Student: The target is hydroxyisourate hydrolase from Catenulispora pinistramenti: MTGQEYGHNDQESVRPGHRYPYRRQGDAIHKDPDSHGKMAISVHICDGAMCTPAADLGVRLRRRIENCPDESYEGRTDSNGFLRFVVEPASWSRLYQIEADLAAYYVIAGVIPSLTAASVELSVMGSSEPLHLSLLISPSSFIVYTANLVPRPD

The starting design is a 91-residue minibinder: MLHIFISRVGDGYRIEFEFGGHEYIVYISPSKKDGNKLRITITKDDDPPEVYEIEPFNKRDYQNLSPEYAEVVLIAINIYRSLEYLEELRR

Co-folded model of the target and the binder:
């Protein structure tokens, strides 16, 4: 496998701040209340076809927990393409489904997409550890990335 | 789903992934020349690295990129923005 690489990269080592490279000074950053003891699931969506954040894009989060009713949460991305869900941790949850409504998004831009939704299924262990999903969308495809670092094999 | 390896390097990140049948290593950090731009260094397979100064979502900065490199840059910028966003949330 690959030789030595520069150190383990995790979210704790990233410099915090109101400023994102993609934001101008003066942009309002939506602060979220303390989510202690809960699970945060965040999504960042960029429109690769229009080269812009995917703003005001409808997103649905569904949780499928064995022997429990399905849960559904909905939200819309902000002007920078971000959306955050805060939910109760589930010791048993196996499957989280995130669906972005591309049809409604692109129709407003006057584009008829061949891909009406971007749907991602994630396997999540029962914990309160944050989860982040990044998507690059277009009318005909999407690419999914996680922000979690993959440890280098030694 | 792409497998992405991320390491912190100075004030930026090293991002490694496969795309279009090629291995990409992308270094991305704030530009020292222009506070609105990112300095992005792309290495495709064993090719010599190429350096770009790109303001996210400014289409003019993408004009000299191949379609594949433009997509690679957008992927790297999206990851960079996610990492910076997540750090802010942890505060």
């Amino acid at each position: 496998m690959t030789g030595q690489e520069y150190g383990h990269n995790d979210q704790e080592s990233v410099r915090p701040g109101h400023r994102y490279p993609y934001r101008r000074q003066g942009d309002a950053i939506h602060k979220d209340p303390d989510s202690h003891g809960k699970m945060a699931i965040s999504v960042h969506i960029c429109d690769g076809a229009m080269c812009t954040p995917a703003a005001d894009l409808g997103v649905r989060l569904r949780r499928r927990i064995e022997n429990c009713p399905d849960e559904s949460y909905e939200g819309r991305t902000d002007s920078n393409g971000f959306l955050r869900f805060v939910v109760e941790p589930a010791s048993w949850s196996r499957l989280y489904q995130i669906e972005a409504d591309l049809a409604a998004y692109y129709v407003i831009a006057g584009v008829i997409p061949s891909l009406t939704a971007a749907s991602v299924e994630l396997s999540v262990m029962g914990s309160s550890e944050p989860l982040h999903l990044s998507l690059l969308i277009s009318p005909s495809s999407f690419i999914v990335y996680t922000a979690n670092l993959v440890p280098r094999p030694d | 789903m792409l497998h992405i390896f991320i390491s912190r390097v100075g004030d930026g990140y090293r991002i490694e992934f496969e795309f279009g049948g090629h291995e990409y290593i992308v270094y991305i950090s704030p530009s020292k020349k222009d506070g609105n731009k990112l300095r992005i260094t792309i290495t495709k397979d064993d090719d010599p690295p190429e350096v770009y100064e790109i303001e996210p979502f400014n289409k003019r900065d993408y004009q000299n990129l191949s379609p594949e490199y433009a997509e690679v840059v957008l992927i790297a910028i999206n990851i960079y923005r996610s990492l910076e966003y997540l750090e802010e949330l942890r505060r």

How does it sit?

Tutor: All structures and outcomes here are computed, not measured, so real binding may differ. The binder's second helix lies across target strands bearing His44, Phe82, His132 and Leu136. Its first strand runs beside target Ile143 to Leu149, while a loop and its first helix meet the patch around target Cys51.

Student: The binder's Ser7, in the first strand, has no steady target contact. What does Ser7Tyr do?

Tutor: It is predicted to impair binding, so the starting design stays the baseline. The tyrosine reaches target Val150 and Arg152, but the pose shifts, perhaps to accommodate its bulk.

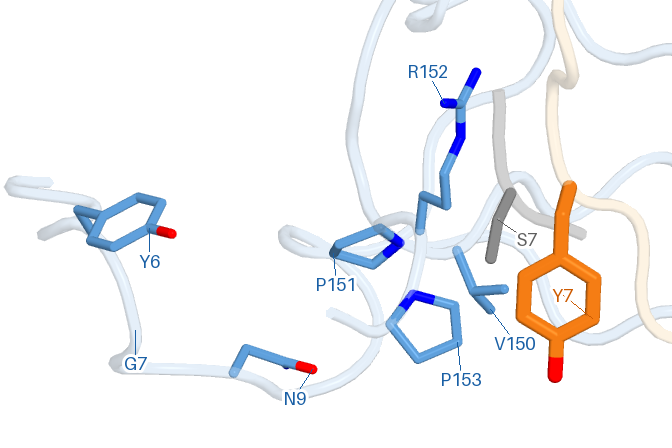
Ser7Tyr near target Val150 and Arg152, with the old side chain gray, the new one orange and target residues blue. These views use one predicted model apiece and draw its polar contacts as dashes; a bond that most other predictions lack is treated as absent in the text.

Student: And Glu87Leu/Arg90Gln, at second-helix positions that lack steady contacts?

Tutor: Predicted affinity is lower. Leu87 finds no partner, Gln90 meets target Tyr22, and binder Leu89 leaves target Arg84. That may be a poor trade, though neither swap is isolated.

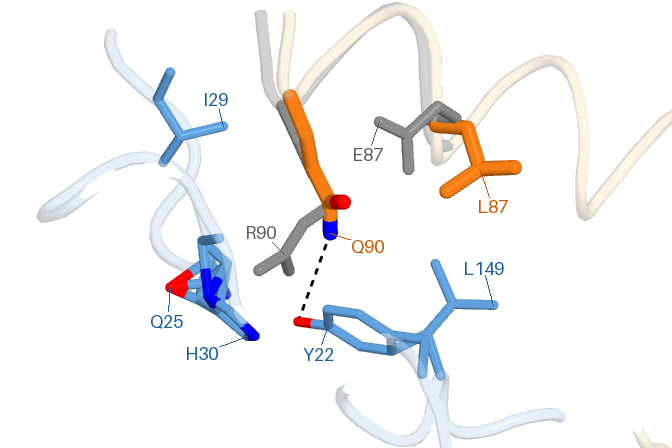
Glu87Leu/Arg90Gln with target Tyr22 and Ile29, the old binder overlaid on the new pose.

Student: Binder Ile4 rests on target Tyr145, and binder Ser82 hydrogen-bonds to target His44, His132 and Ser134. What about Ile4Val/Ser82Pro?

Tutor: This mutant is predicted to destabilize the complex greatly, and no reliable pose emerges. Proline removes the bonding hydroxyl and may distort the second helix, but the valine could also contribute.

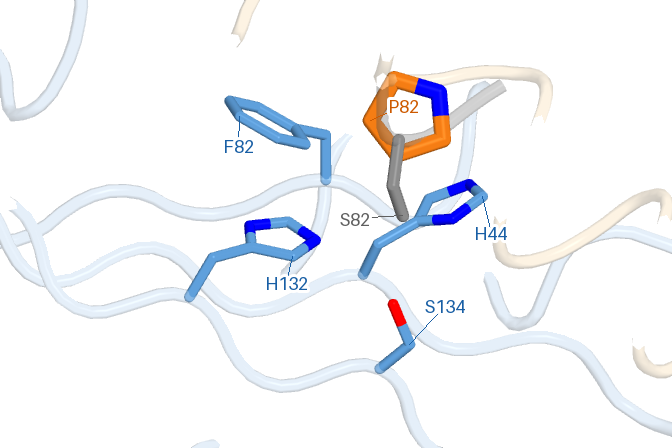
Ser82Pro beside target His44, His132 and Ser134.

Student: Phe57Leu/Glu88Pro changes a loop residue touching target Tyr22, Cys46, Cys51, Thr52 and Pro53, and a helix residue touching target Ile29. How does it fare?

Tutor: It underperforms in silico, and its placement is uncertain. Losing the aromatic ring or putting proline in a helix could each be responsible.

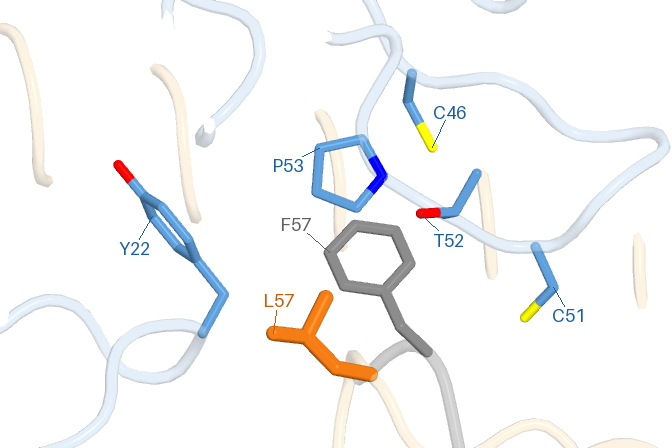
Phe57Leu overlaid on the earlier pose, near target Cys46, Cys51 and Pro53.

Student: In the second helix, Asn78 hydrogen-bonds to the target's His44 and Leu135 backbone, while Leu89 lies against target Arg84. What happens with Asn78Lys/Leu89Ile?

Tutor: Predicted affinity is far lower, with no dependable pose. A long, charged lysine may not fit where the small amide sits, and branched isoleucine suits helices less well than leucine. Their effects cannot be separated.

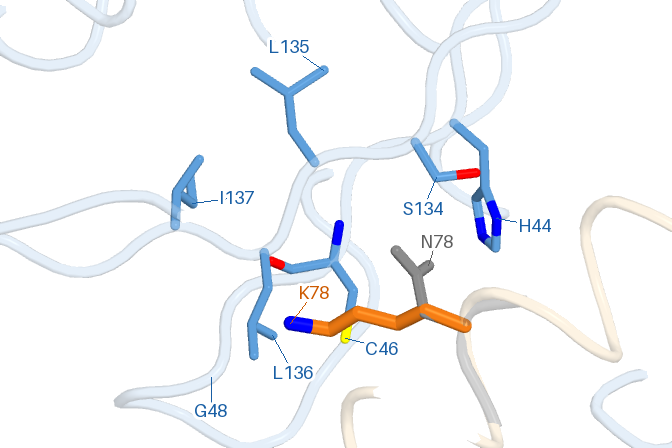
Asn78Lys overlaid on the earlier pose, near target His44 and Leu135.

Student: Binder Tyr13, in the second strand, has no steady contact, whereas binder Tyr85 covers target Phe82 and His132. What of Tyr13Phe/Tyr85Val?

Tutor: The pair is computed to be strongly unfavorable, and the binder cannot be placed reliably. Valine probably cannot span the target's rings as tyrosine does, although the other swap may matter too.

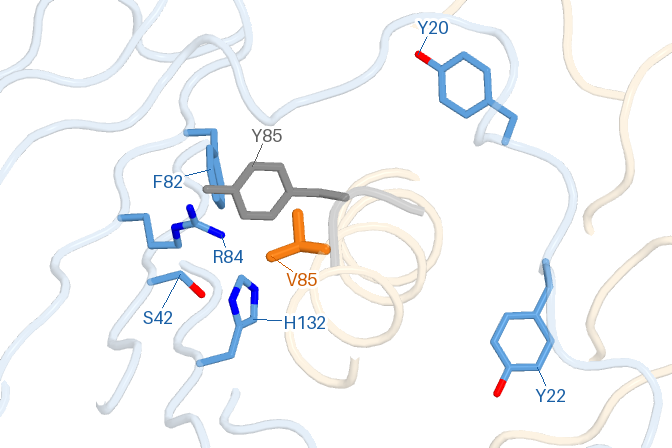
Tyr85Val near target Phe82 and His132.

Student: Binder Arg81 leans on target Tyr22 and hydrogen-bonds to the target's His44 and Asn80 backbone. What does Arg81Tyr do?

Tutor: Predicted affinity is about the same, and the swap is not kept. Tyrosine only grazes target Tyr22, His44 and Phe82, while binder Ile79 gains target Tyr145. The arginine's bonds seem dispensable or compensated.

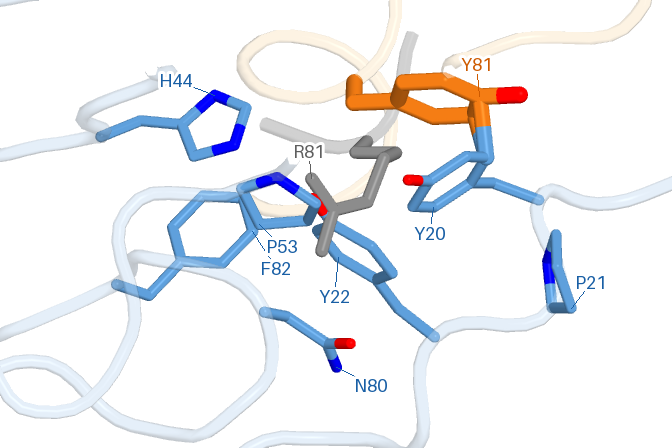
Arg81Tyr among target Tyr22, His44 and Phe82.

Student: How about Ser7Gly/Phe57Leu, changing the unengaged strand serine and the ring on the target's Cys51 patch?

Tutor: It is predicted to impair binding severely, leaving the pose unresolved. Both mutants containing Leu57 lose ground, which suggests the ring matters, though glycine may also loosen the strand.

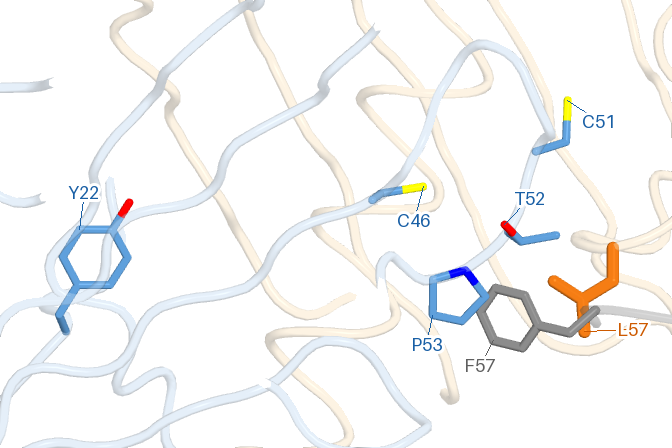
Phe57Leu beside target Tyr22, Cys51 and Pro53.

Student: Glu16Lys reverses a second-strand charge with no steady target partner. What follows?

Tutor: Computed binding is essentially unchanged, and the baseline stays. Lysine finds no partner either, which probably explains the indifference.

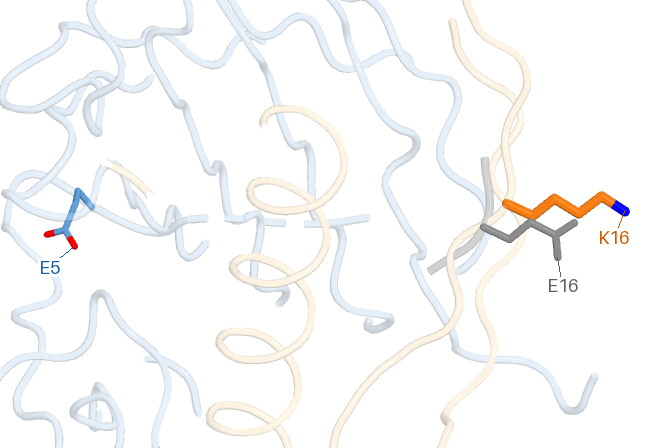
Glu16Lys with target Glu5.

Student: Tyr62, in the binder's first helix, touches target Cys51, and binder Glu87 has no steady contact. What about Tyr62Phe/Glu87Met?

Tutor: This mutant is predicted to destabilize the complex. Phenylalanine keeps target Cys51 and methionine adds target Pro151 in a shifted pose, so the contacts do not explain the loss.

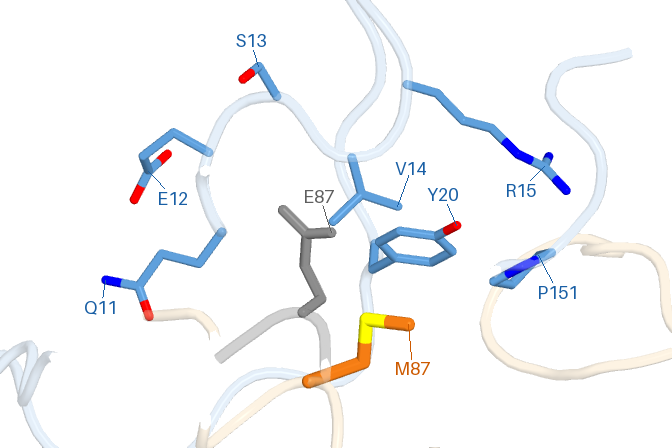
Glu87Met near target Tyr20 and Pro151.

Student: And Tyr80Phe, at a second-helix position without a lasting contact?

Tutor: It roughly matches the baseline in silico and is not adopted. Phenylalanine meets target Tyr20 and other packing appears, but binder Arg8 approaches target Arg19, and those like charges may offset the gains.

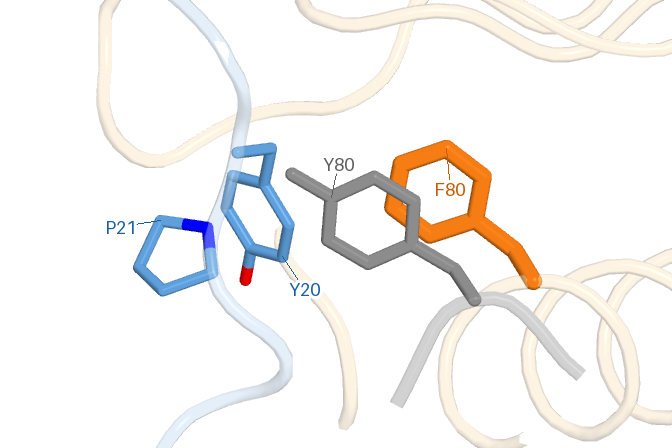
Tyr80Phe beside target Tyr20 and Pro21.

Student: Gly10, in a binder loop, just brushes target Tyr6. What does Gly10Ala do?

Tutor: Predicted affinity hardly moves, so glycine stays. Alanine has no steady contact, suggesting a peripheral position.

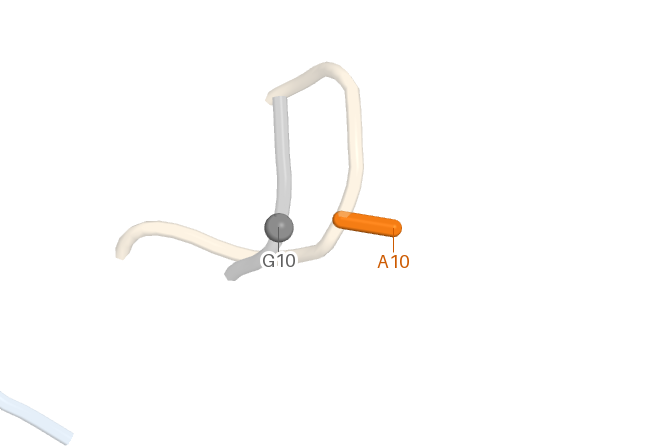
Gly10Ala, with no target residue close enough to draw.

Student: Arg8, in the first strand, skims target Arg15. How does Arg8Lys compare?

Tutor: It is computed to be about neutral and is not carried forward. Lysine keeps the charge and only brushes target Pro151 and Arg152, so little seems to depend on it.

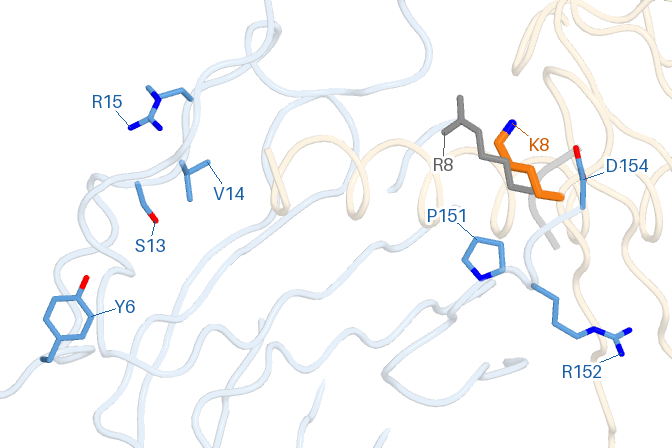
Arg8Lys with target Arg15, Pro151 and Arg152.

Student: What about Ile4Ala, at the strand position resting on target Tyr145?

Tutor: It underperforms in silico. Ala4 forms backbone hydrogen bonds with target Thr146 and Asn148 but no longer covers target Tyr145. The new strand pairing apparently does not repay the lost hydrophobic packing.

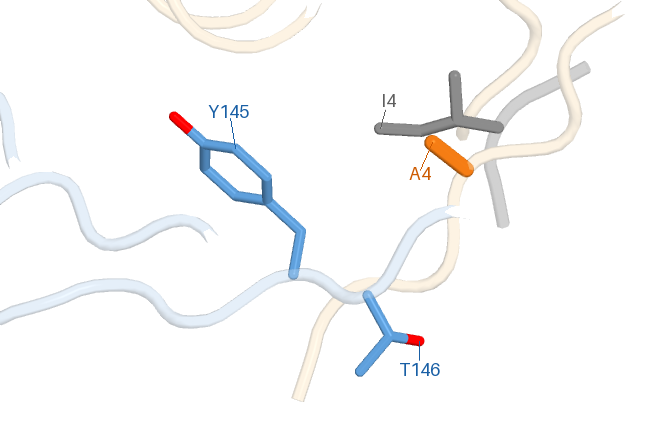
Ile4Ala beside target Tyr145 and Thr146.

Student: Phe57Tyr alters the loop ring lying against target Tyr22, Cys46 and Cys51 to Pro53. What is the result?

Tutor: It is predicted to improve binding and becomes the baseline. Tyrosine holds that patch, apart from target Tyr22. As the pose shifts, binder Ile79 gains target Tyr145, while binder Asn78 and Arg81 lose hydrogen bonds to target His44. A ring seems to suit this largely nonpolar patch, but no contact explains the hydroxyl's advantage.

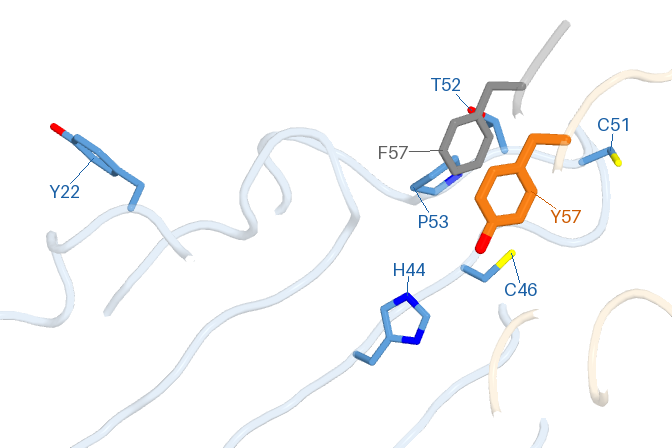
Phe57Tyr against target Cys46, Cys51, Thr52 and Pro53.

Student: On this baseline, Glu71 in the second helix lightly touches target Leu136 and Ile143. What does Glu71Trp do?

Tutor: Predicted affinity is similar, so glutamate stays. Tryptophan settles onto both residues, but the added hydrophobic contact brings no evident benefit.

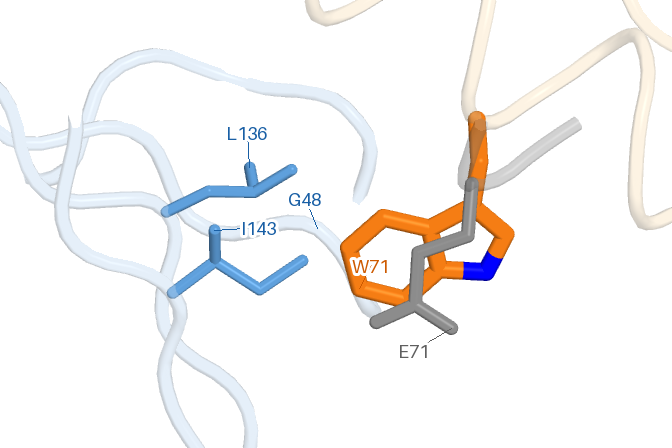
Glu71Trp near target Leu136 and Ile143.

Student: Binder His3 has no steady contact, while binder Ile6 now touches target Leu149 and Pro151 and bonds to the backbone of target Arg152. What about His3Asp/Ile6Ala?

Tutor: Predicted affinity is much higher, making this the baseline. Asp3 only grazes target Asn148, but Ala6 forms backbone hydrogen bonds with target Asn148 and Val150. Binder Ile4 also pairs with target Asn148 while keeping its packing. A smaller side chain may let the strands align more closely, though neither swap can be credited alone.

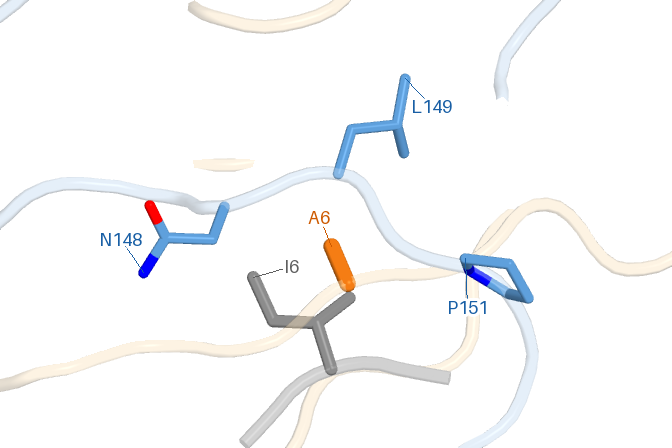
Ile6Ala beside target Asn148, Leu149 and Pro151.

Student: Binder Ile4 still rests on target Tyr145, and binder Asn78 now hydrogen-bonds to that tyrosine and touches target His44 and Cys46. How does Ile4Val/Asn78Met fare?

Tutor: It is computed to be unfavorable and is dropped. Valine keeps target Tyr145 and adds backbone pairing, while methionine spreads over target Cys46, Ser134 to Leu136 and Tyr145. Losing the amide's hydrogen bond may cost more than this gains, as may binder Leu2 leaving target Ile143. The cause cannot be pinned on one swap.

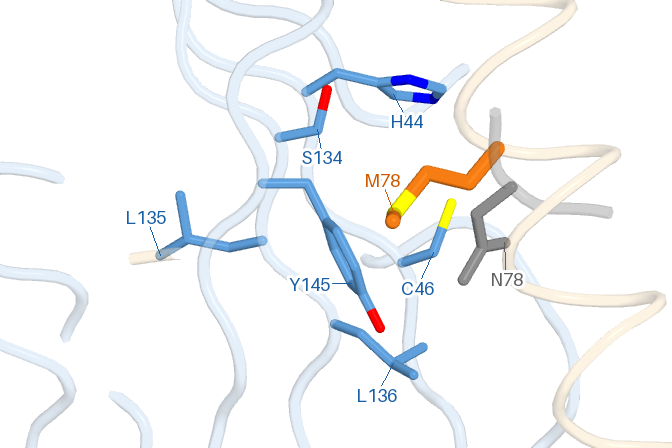
Asn78Met among target His44, Cys46, Leu136 and Tyr145.

Student: Which design is best overall?

Tutor: His3Asp/Ile6Ala/Phe57Tyr, which far outperforms the start in silico and has a confidently predicted interface: MLDIFASRVGDGYRIEFEFGGHEYIVYISPSKKDGNKLRITITKDDDPPEVYEIEPYNKRDYQNLSPEYAEVVLIAINIYRSLEYLEELRR

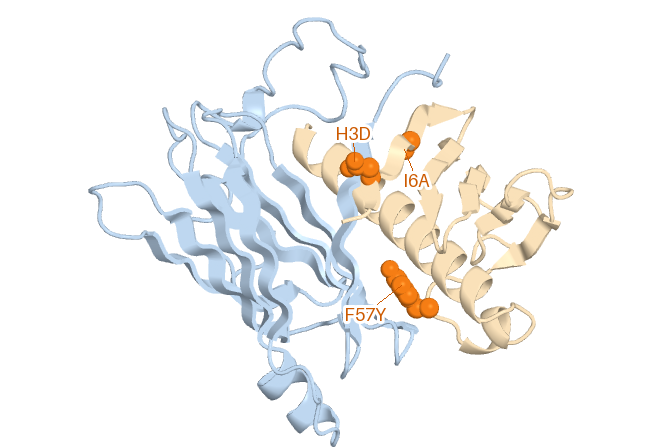
The final complex, with the target pale blue, the binder pale orange and the changed side chains as orange spheres.

Student: What does this target want from a binder?

Tutor: The predictions favor a first strand that pairs with the target's backbone between Val144 and Val150. Along it, they favor isoleucine at binder position 4 to cover target Tyr145, and a small alanine at 6 together with aspartate at 3. At loop position 57, they favor an aromatic ring, preferably tyrosine, against target Cys51 to Pro53.

On the binder's second helix, they favor keeping the small polar Asn78 and Ser82 near target His44 and His132, and the aromatic Tyr85 on target Phe82, though that evidence comes from paired swaps. They argue against prolines in that helix, alanine at position 4 and a bulky ring at position 7. Extra contacts alone do not reliably raise predicted affinity.